# Minibinder substitutions against a phage gp6-like head-tail connector protein

The target was a phage gp6-like head-tail connector protein from an unclassified Dyadobacter, possibly a single domain of it. Its site combined an acidic stretch of helix, an exposed strand edge and a cluster of aromatic side chains.

Target sequence: MGDNDLVEDLIKSAADYIEERCNLSLGISTYEWEADCLPGVIPDTFYVQEVLSISGLNSSGSTLVENTNYRLVRTGKRGRMIKWAEGYRSTYSGFTVTFTAGFKEDEIPPRLLMAMRALISEWYDNRGNLTQEKKTFVDNLLALDTIGYAG

Starting 91-residue minibinder: SDVERLVARLMRLARFPARLANSEELAQAAADLPNIEVVEIRIESVIGDNVDVVLIVRDKRTGKIYRISIRRRVDDNGNVRIRIKSERIPN

This is the structural model for those sequences.
């Protein structure tokens, strides 16, 4: 196997390890969240990039909610609050919020990049093995950037 | 509500196709939510990285039963789309 192929495989493995341990995405995903009531908050554990649309469900199907009816407010580092216009009263039976979330490549926190480099280096040098000492170092580094999953 | 907290947890879990396809992982997402009773977990489909699952849960505070449906899809460009729906179902 050439060094480029090995390094590419190691990069993918490091990203998977970090995503699993930190419960986050090192890439952008699109979410379609359907809710029965007015949606209020997308938690900061998502690292929201953009809210693309909010749609309302009625007897005719799905209709875009005009963006004059709400505004989007950043909450914490990674969340969004949907601030509905004062007095807004919905006749929709449900809502779908479509948003993108995750880390773009150039937004990956430096400590996660350091952890990735440590994983790649260790795996490259040890034919894919990770010593317990190195695993502990990486896990401690990741804990500093981990968004609380349990709560 | 605990149902809303569960939905958020499941949306994050759906980023990982192997974890979404694992009923123990799905049960763990609900395990520390005191007002959630998991009635049923179904892995509806697993085709590569495309995964469909359904959870049937009871909100202990209200007695209401919800069907939570999660659909993970990867398009031809490798983009991940995650659809999650929570709907009340009659007892």
């Amino acid at each position: 196997m050439g060094d480029n192929d090995l390094v590419e495989d190691l990069i993918k493995s490091a990203a998977d390890y970090i995503e699993e341990r930190c419960n986050l995405s090192l890439g952008i995903s699109t979410y379609e969240w359907e809710a029965d009531c007015l949606p209020g908050v997308i938690p900061d554990t998502f690292y929201v990039q953009e809210v693309l649309s909010i749609s309302g469900l009625n007897s005719s199907g799905s209709t875009l909610v005009e963006n004059t009816n709400y505004r989007l407010v950043r909450t914490g580092k990674r969340g969004r609050m949907i601030k509905w216009a004062e007095g807004y009263r919905s006749t929709y039976s449900g809502f779908t919020v479509t948003f993108t979330a995750g880390f773009k490549e150039d937004e990956i926190p430096p400590r996660l990049l350091m952890a990735m480099r440590a994983l790649i280096s260790e795996w490259y040098d040890n034919r894919g093995n990770l010593t317990q000492e190195k695993k502990t170092f990486v896990d401690n580094l990741l804990a500093l950037d981990t968004i609380g999953y349990a709560g | 509500s605990d149902v809303e907290r569960l939905v958020a947890r499941l949306m994050r879990l759906a980023r990982f196709p192997a974890r979404l396809a694992n009923s123990e992982e799905l049960a763990q997402a609900a395990a520390d939510l005191p007002n959630i009773e998991v009635v049923e977990i179904r892995i509806e489909s697993v085709i590569g990285d495309n995964v469909d699952v359904v959870l049937i849960v009871r909100d202990k505070r209200t007695g209401k039963i919800y069907r939570i449906s999660i659909r993970r899809r990867v398009d031809d460009n490798g983009n991940v789309r995650i659809r999650i729906k929570s709907e009340r179902i009659p007892n």

All structures were models, and every effect on binding was computed from them rather than measured.

In the starting design, the binder's fourth strand paired with target Thr30 through Glu34. Its first helix lay against target Tyr31, Trp33 and Phe46, while nearby binder arginines reached target Glu19 and Glu20. Each round altered the baseline, meaning the best design so far, and all substitutions were in the binder.

## Round 1: Phe16→Asn + Arg81→His + Ser86→Tyr

Loop residue Phe16 rested on target Glu19. On the fourth strand, Arg81 lay against target Thr30 and formed a salt bridge with Glu32, while Ser86 grazed target Glu34 and Asp36.

The set was predicted to be harmful and was dropped. Asn16 hydrogen-bonded to target Asp16, and Tyr86 brushed target Trp33. His81 still met target Thr30 but lost the salt bridge, a plausible cost of a shorter, mostly neutral side chain.

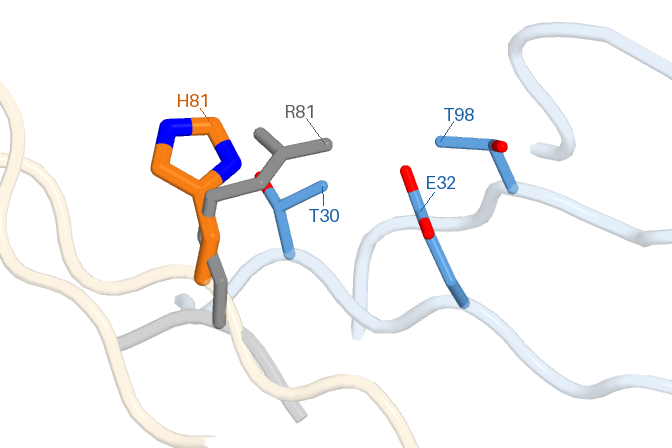
Arg81→His near target Thr30, Glu32 and Thr98, with the old side chain gray, the new one orange and target residues blue. Dashes in these pictures mark polar contacts in a single prediction; some don't hold up in repeat predictions, and the text doesn't count them.

## Round 2: Asp32→Lys + Ser86→Asp + Glu87→Asp

Binder Asp32, in a loop, had no steady target contact. Ser86 and Glu87 both skimmed target Asp36.

These substitutions were predicted to be harmless, without displacing the baseline. Lys32 barely reached target Glu20. Asp86 hydrogen-bonded to target Trp33, and salt bridges appeared elsewhere, but Asp87 sat near the like charge of target Asp36 and the strand pairing at target Thr30 disappeared. Gains and losses may have cancelled.

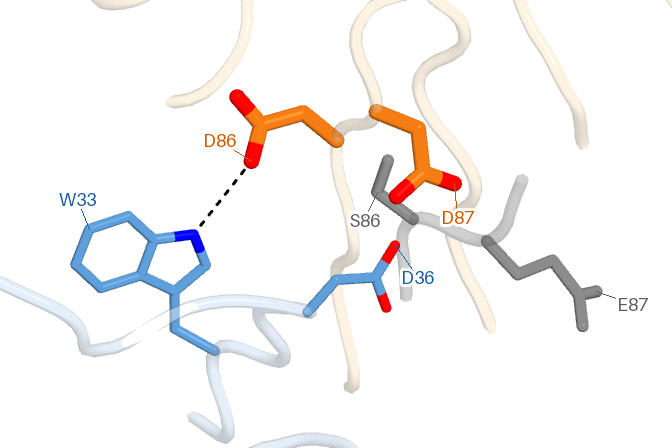
Ser86→Asp + Glu87→Asp beside target Trp33 and Asp36.

## Round 3: Arg15→Gln + Lys85→Ile

From the first helix, Arg15 made a salt bridge with target Glu19, hydrogen-bonded to Ser25 and Ser29, and leaned on Tyr31. Lys85 lay against target Glu34.

The pair was computed to be neutral, so the baseline stood. Gln15 hydrogen-bonded to target Tyr31 and the Ser25 backbone, perhaps compensating for the lost charge. Ile85 preserved the packing on target Glu34.

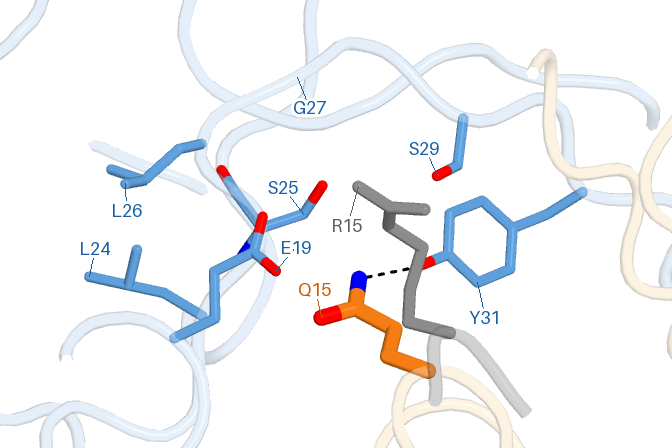
Arg15→Gln among target Glu19, Ser25, Ser29 and Tyr31.

## Round 4: Arg19→Met + Val80→Met + Arg88→Asp

Arg19, on the second helix, formed a salt bridge with target Glu20. Val80 sat against target Ser29 and made a backbone hydrogen bond with Thr30, while Arg88 grazed target Asp36.

The combination was computed to be unfavorable and was set aside. Both methionines made only glancing contact, and Asp88 made no steady contact. Removing positive charge opposite an acidic surface may have hurt, as may losing valine, whose beta-branched shape favors strands.

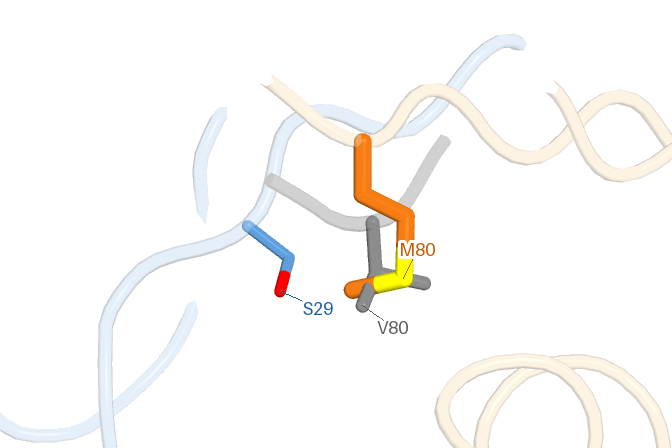
Val80→Met next to target Ser29.

## Round 5: Met11→Thr + Arg15→Tyr + Ile84→Glu

Met11, on the first helix, nestled among target Tyr31, Trp33 and Phe46, and Arg15 held its polar network around target Glu19. Ile84 touched target Trp33 and made backbone hydrogen bonds with Glu32 and Glu34.

The prediction was that this set was very harmful, and it was discarded. No reliable binding pose emerged. Nonpolar cover for the target's aromatic cluster had been reduced and a salt bridge removed, but the individual effects could not be separated.

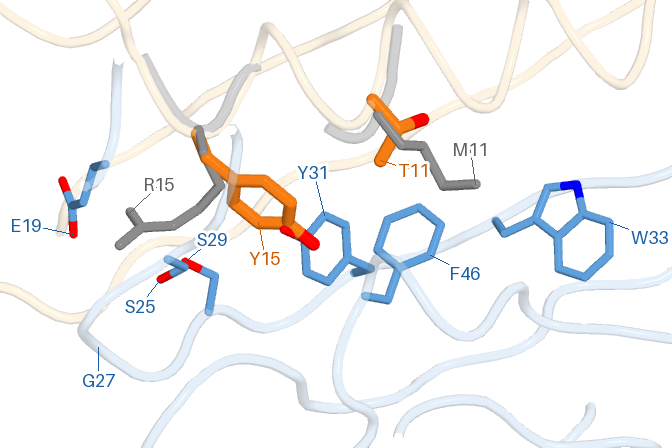
Met11→Thr + Arg15→Tyr, laid onto the earlier design's pose, with target Glu19, Tyr31, Trp33 and Phe46.

## Round 6: Ile84→Val

This substitution trimmed one carbon from the side chain touching target Trp33, in the middle of the strand pairing.

It was predicted to be helpful and became the baseline. Val84 gave up that packing but kept the backbone bonds to target Glu32 and Glu34, and binder Lys85 gained a salt bridge with target Glu34. The smaller branched residue may have let the strands settle together more comfortably.

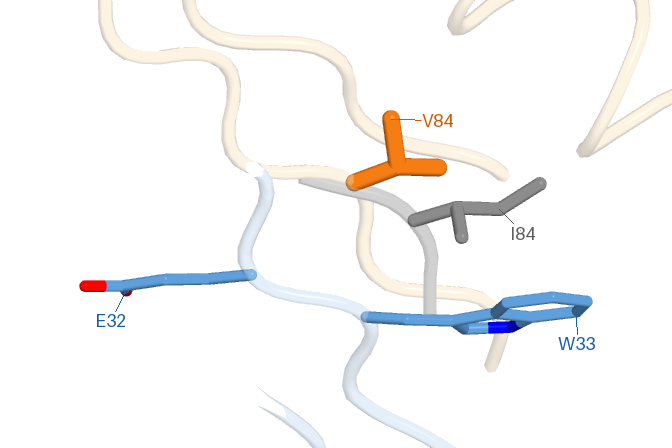
Ile84→Val beside target Glu32 and Trp33.

## Round 7: Met11→Glu + Val84→Met

Met11 still filled the space among the target's aromatic rings, and Val84 paired with target Glu32 and Glu34.

Computed to be strongly unfavorable, the pair was not kept. The model could not place the binder with confidence. Burying a carboxylate among aromatic rings would probably be costly, although the longer Met84 could also have disturbed the strand.

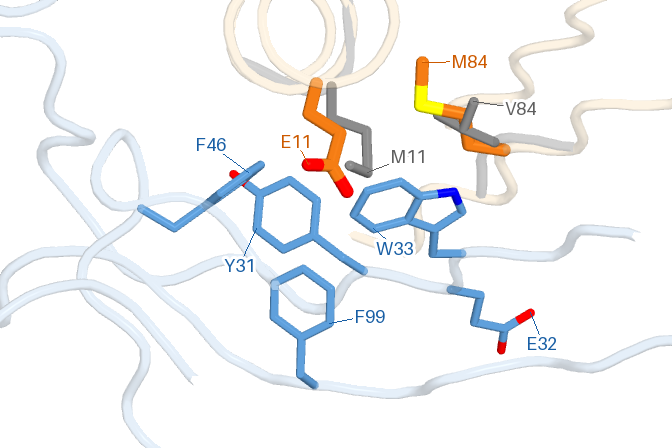
Met11→Glu + Val84→Met, laid onto the earlier design's pose, near target Tyr31, Trp33 and Phe46.

## Round 8: Met11→Phe

Here a rigid ring replaced the flexible side chain touching target Tyr31, Trp33 and Phe46.

Even alone, this substitution was predicted to be very harmful, and Met11 stayed. Phe11 touched all three rings plus target Glu32, but binder residues 80 to 82 lost their contacts with target Thr30. The bulky ring probably pried that end of the pairing apart, so hydrophobicity alone was apparently not enough.

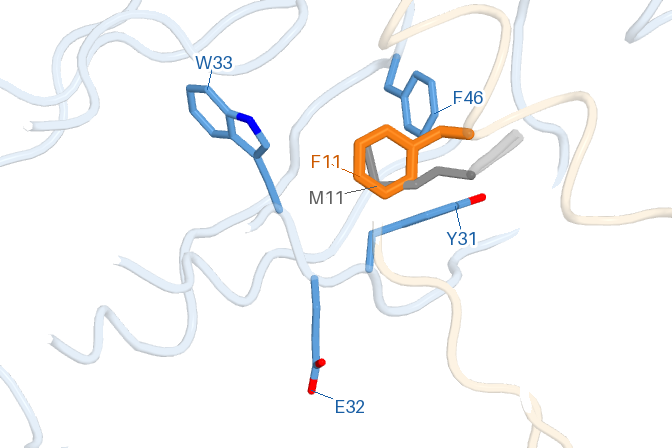
Met11→Phe among target Tyr31, Glu32, Trp33 and Phe46.

## Round 9: Phe16→Tyr + Ser86→Met

Phe16 lay on target Glu19, and in this baseline Ser86 made a backbone hydrogen bond with target Glu34.

The result was computed to be highly unfavorable, leaving the baseline unchanged. Tyr16 only skimmed target Asp16 and Glu19, while Met86 lost the backbone bond and brushed target Asp36. Both contact regions loosened, though that did not fully explain so large an effect.

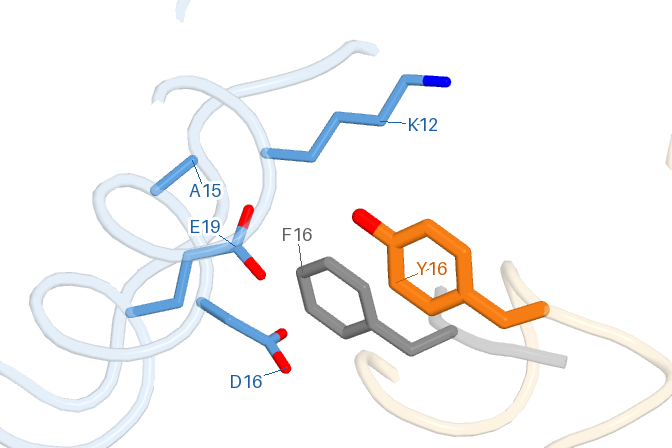
Phe16→Tyr near target Lys12, Ala15, Asp16 and Glu19.

## Round 10: Met11→Lys + Lys85→Arg

Met11 occupied the target's aromatic cluster, while Lys85 packed and formed a salt bridge against target Glu34.

This pair was predicted to be severely harmful and was rejected. The modelled complex had no dependable arrangement. Since arginine preserved the charge at position 85, the likelier cause was burying a charged Lys11.

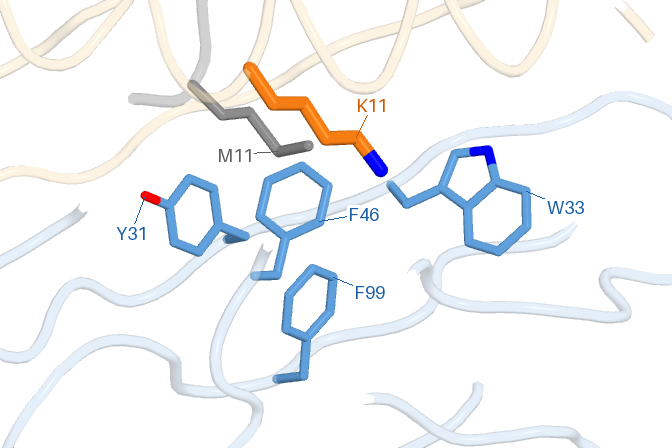
Met11→Lys with target Tyr31, Trp33, Phe46 and Phe99.

## Round 11: Phe16→Leu + Arg19→His + Ile82→Leu

Phe16 rested on target Glu19, and Arg19 by now only grazed target Glu20. Ile82 touched target Tyr31 and made backbone bonds with Thr30 and Glu32.

Overall the set was predicted to be harmless, and the baseline was retained. The binder shifted: Leu82 paired with target Glu32 and Glu34 and met Phe46, while Leu16 and His19 made only faint contacts. New contacts with target Pro43 and Asp44 may have offset losses around Thr30 and Tyr31.

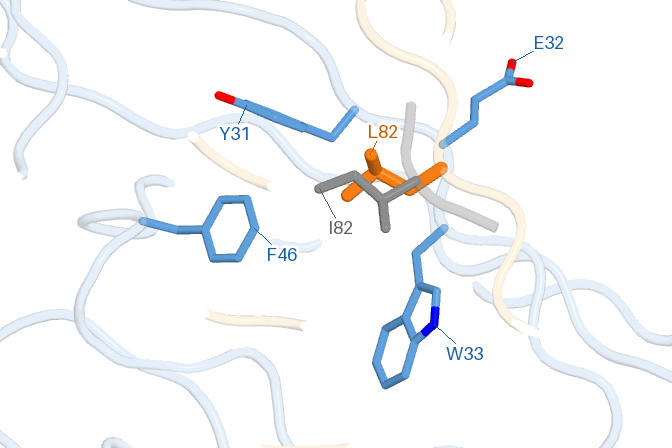
Ile82→Leu, with the old binder laid onto the new pose, near target Tyr31, Glu32, Trp33 and Phe46.

## Round 12: Lys85→Glu + Glu87→Pro

Lys85 held its salt bridge with target Glu34, and Glu87 lightly touched target Asp36.

The pair was computed to be unfavorable and went no further. Glu85 put a like charge beside target Glu34, Pro87 still skimmed target Asp36, and binder Ser86 lost its backbone bond. Repulsion and proline's poor fit in strands probably outweighed a new salt bridge from binder Arg83 to target Glu32.

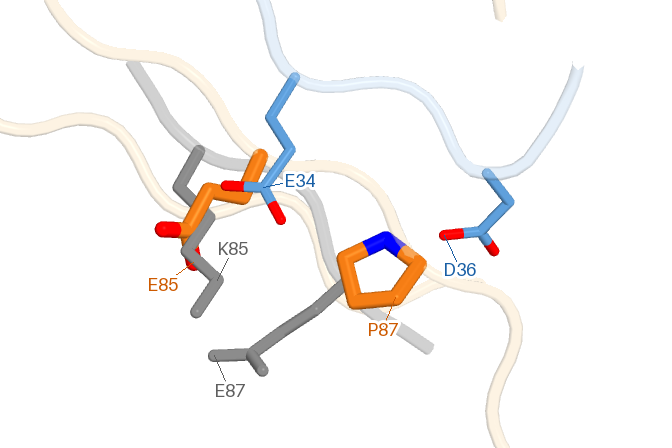
Lys85→Glu + Glu87→Pro opposite target Glu34 and Asp36.

## Round 13: Arg12→Lys + Phe16→His

In this baseline, Arg12 on the first helix hydrogen-bonded to target Asn23, and Phe16 simply lay against target Glu19.

Together they were computed to be favorable, and both were carried forward. Lys12 hydrogen-bonded to target Asn23 and Thr45 and packed against Thr45 and Phe46. His16 both touched and hydrogen-bonded to target Asp16 and Glu19, and binder Arg83 gained a salt bridge with target Glu32. A compact polar ring plausibly suited the acidic helix, though either substitution could have driven the gain.

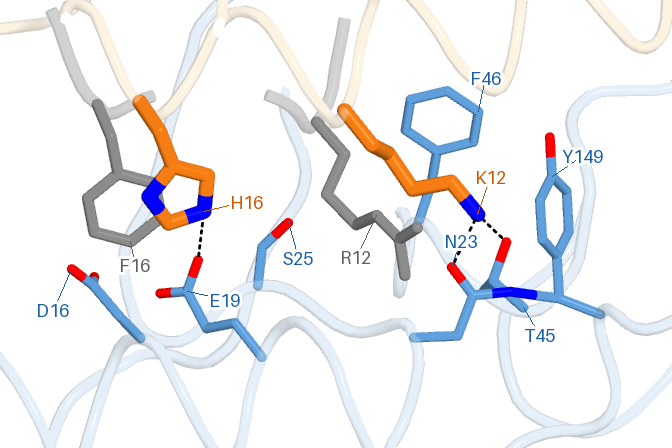
Arg12→Lys + Phe16→His with target Asp16, Glu19, Asn23, Thr45 and Phe46.

## Round 14: Arg83→Gln + Val84→Glu + Lys85→Asn

Arg83 and Lys85 formed salt bridges with target Glu32 and Glu34, respectively, and Val84 made backbone bonds with both.

The three were predicted to be harmful and were not adopted. The binder slid along the target strand, with Gln83 meeting target Glu34, Glu84 meeting Ala35 and Asn85 meeting Asp36. Its first helix lost some aromatic contacts too. Turning this stretch from positive to negative probably weakened its match to the acidic edge.

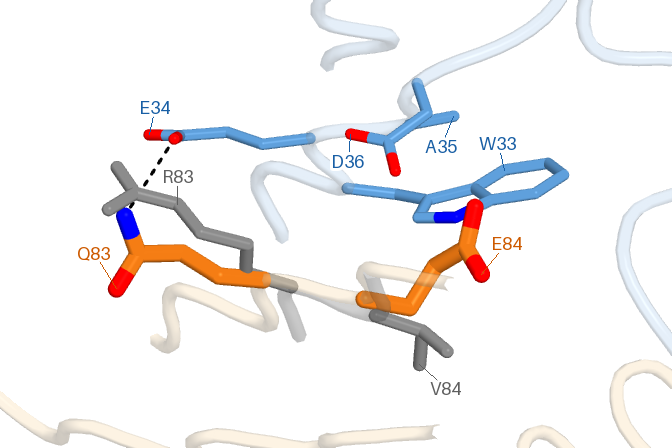
Arg83→Gln + Val84→Glu, with the old binder laid onto the new pose, beside target Trp33, Glu34, Ala35 and Asp36.

## Round 15: Ala8→Met + Met11→Ser + Val80→Ile

Ala8 touched target Phe46, one helical turn from Met11 in the aromatic cluster. Val80 lay on target Ser29 and paired with Thr30.

This combination was predicted to be helpful and became the baseline. Met8 spread across target Trp33, Pro43 and Phe46, while Ser11 touched target Tyr31 and Phe46 and hydrogen-bonded to Trp33. Ile80 kept valine's contacts, and binder Val84 gained packing on target Trp33, although binder Arg88 lost a backbone bond to target Asp36.

Met8 may have taken over the nonpolar role of Met11, making a small polar residue acceptable there. Thr11 had lacked that partner in round 5. None of the three was tested alone.

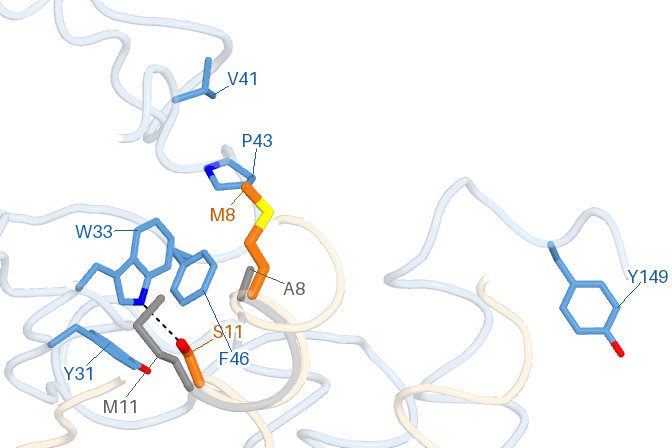
Ala8→Met + Met11→Ser among target Tyr31, Trp33, Pro43 and Phe46.

## The best design

The best design carried Ala8→Met + Met11→Ser + Arg12→Lys + Phe16→His + Val80→Ile + Ile84→Val. It was computed to be far more favorable than the start, with a confidently modelled interface.

Final sequence: SDVERLVMRLSKLARHPARLANSEELAQAAADLPNIEVVEIRIESVIGDNVDVVLIVRDKRTGKIYRISIRRRVDDNGNIRIRVKSERIPN

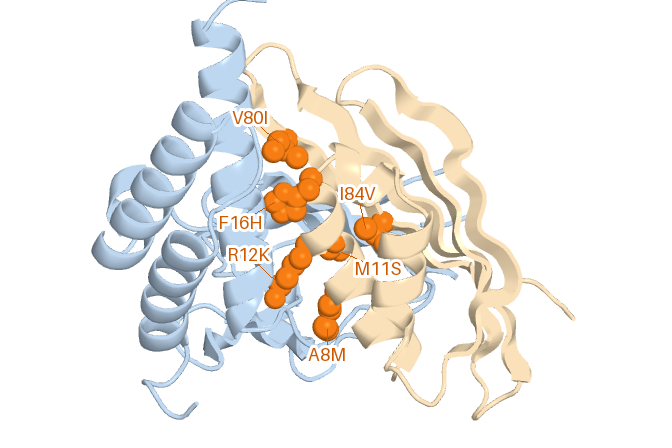
The whole final complex, with the target pale blue, the binder pale orange and side chains that differ from the start as orange spheres.

## What the target wanted from a binder

The predictions favored a strand paired with target Thr30 through Glu34, with beta-branched residues at binder positions 80, 82 and 84 and positive ones at 81, 83 and 85. Leu82 and Ile85 were tolerated in combinations, whereas every variant introducing an acid at 84 or 85 fared worse.

Over target Tyr31, Trp33 and Phe46, they favored flexible nonpolar cover, from either Met11 or Met8 accompanied by Ser11. Toward the target's acidic helix and neighboring Asn23 and Thr45, they favored hydrogen-bond donors and positive charge: binder Lys12, Arg15, His16 and Arg19, with some latitude at 15 and 19.

The clearest things to avoid were a bulky ring or, probably, a charge at binder position 11, along with changes that loosened the strand pairing.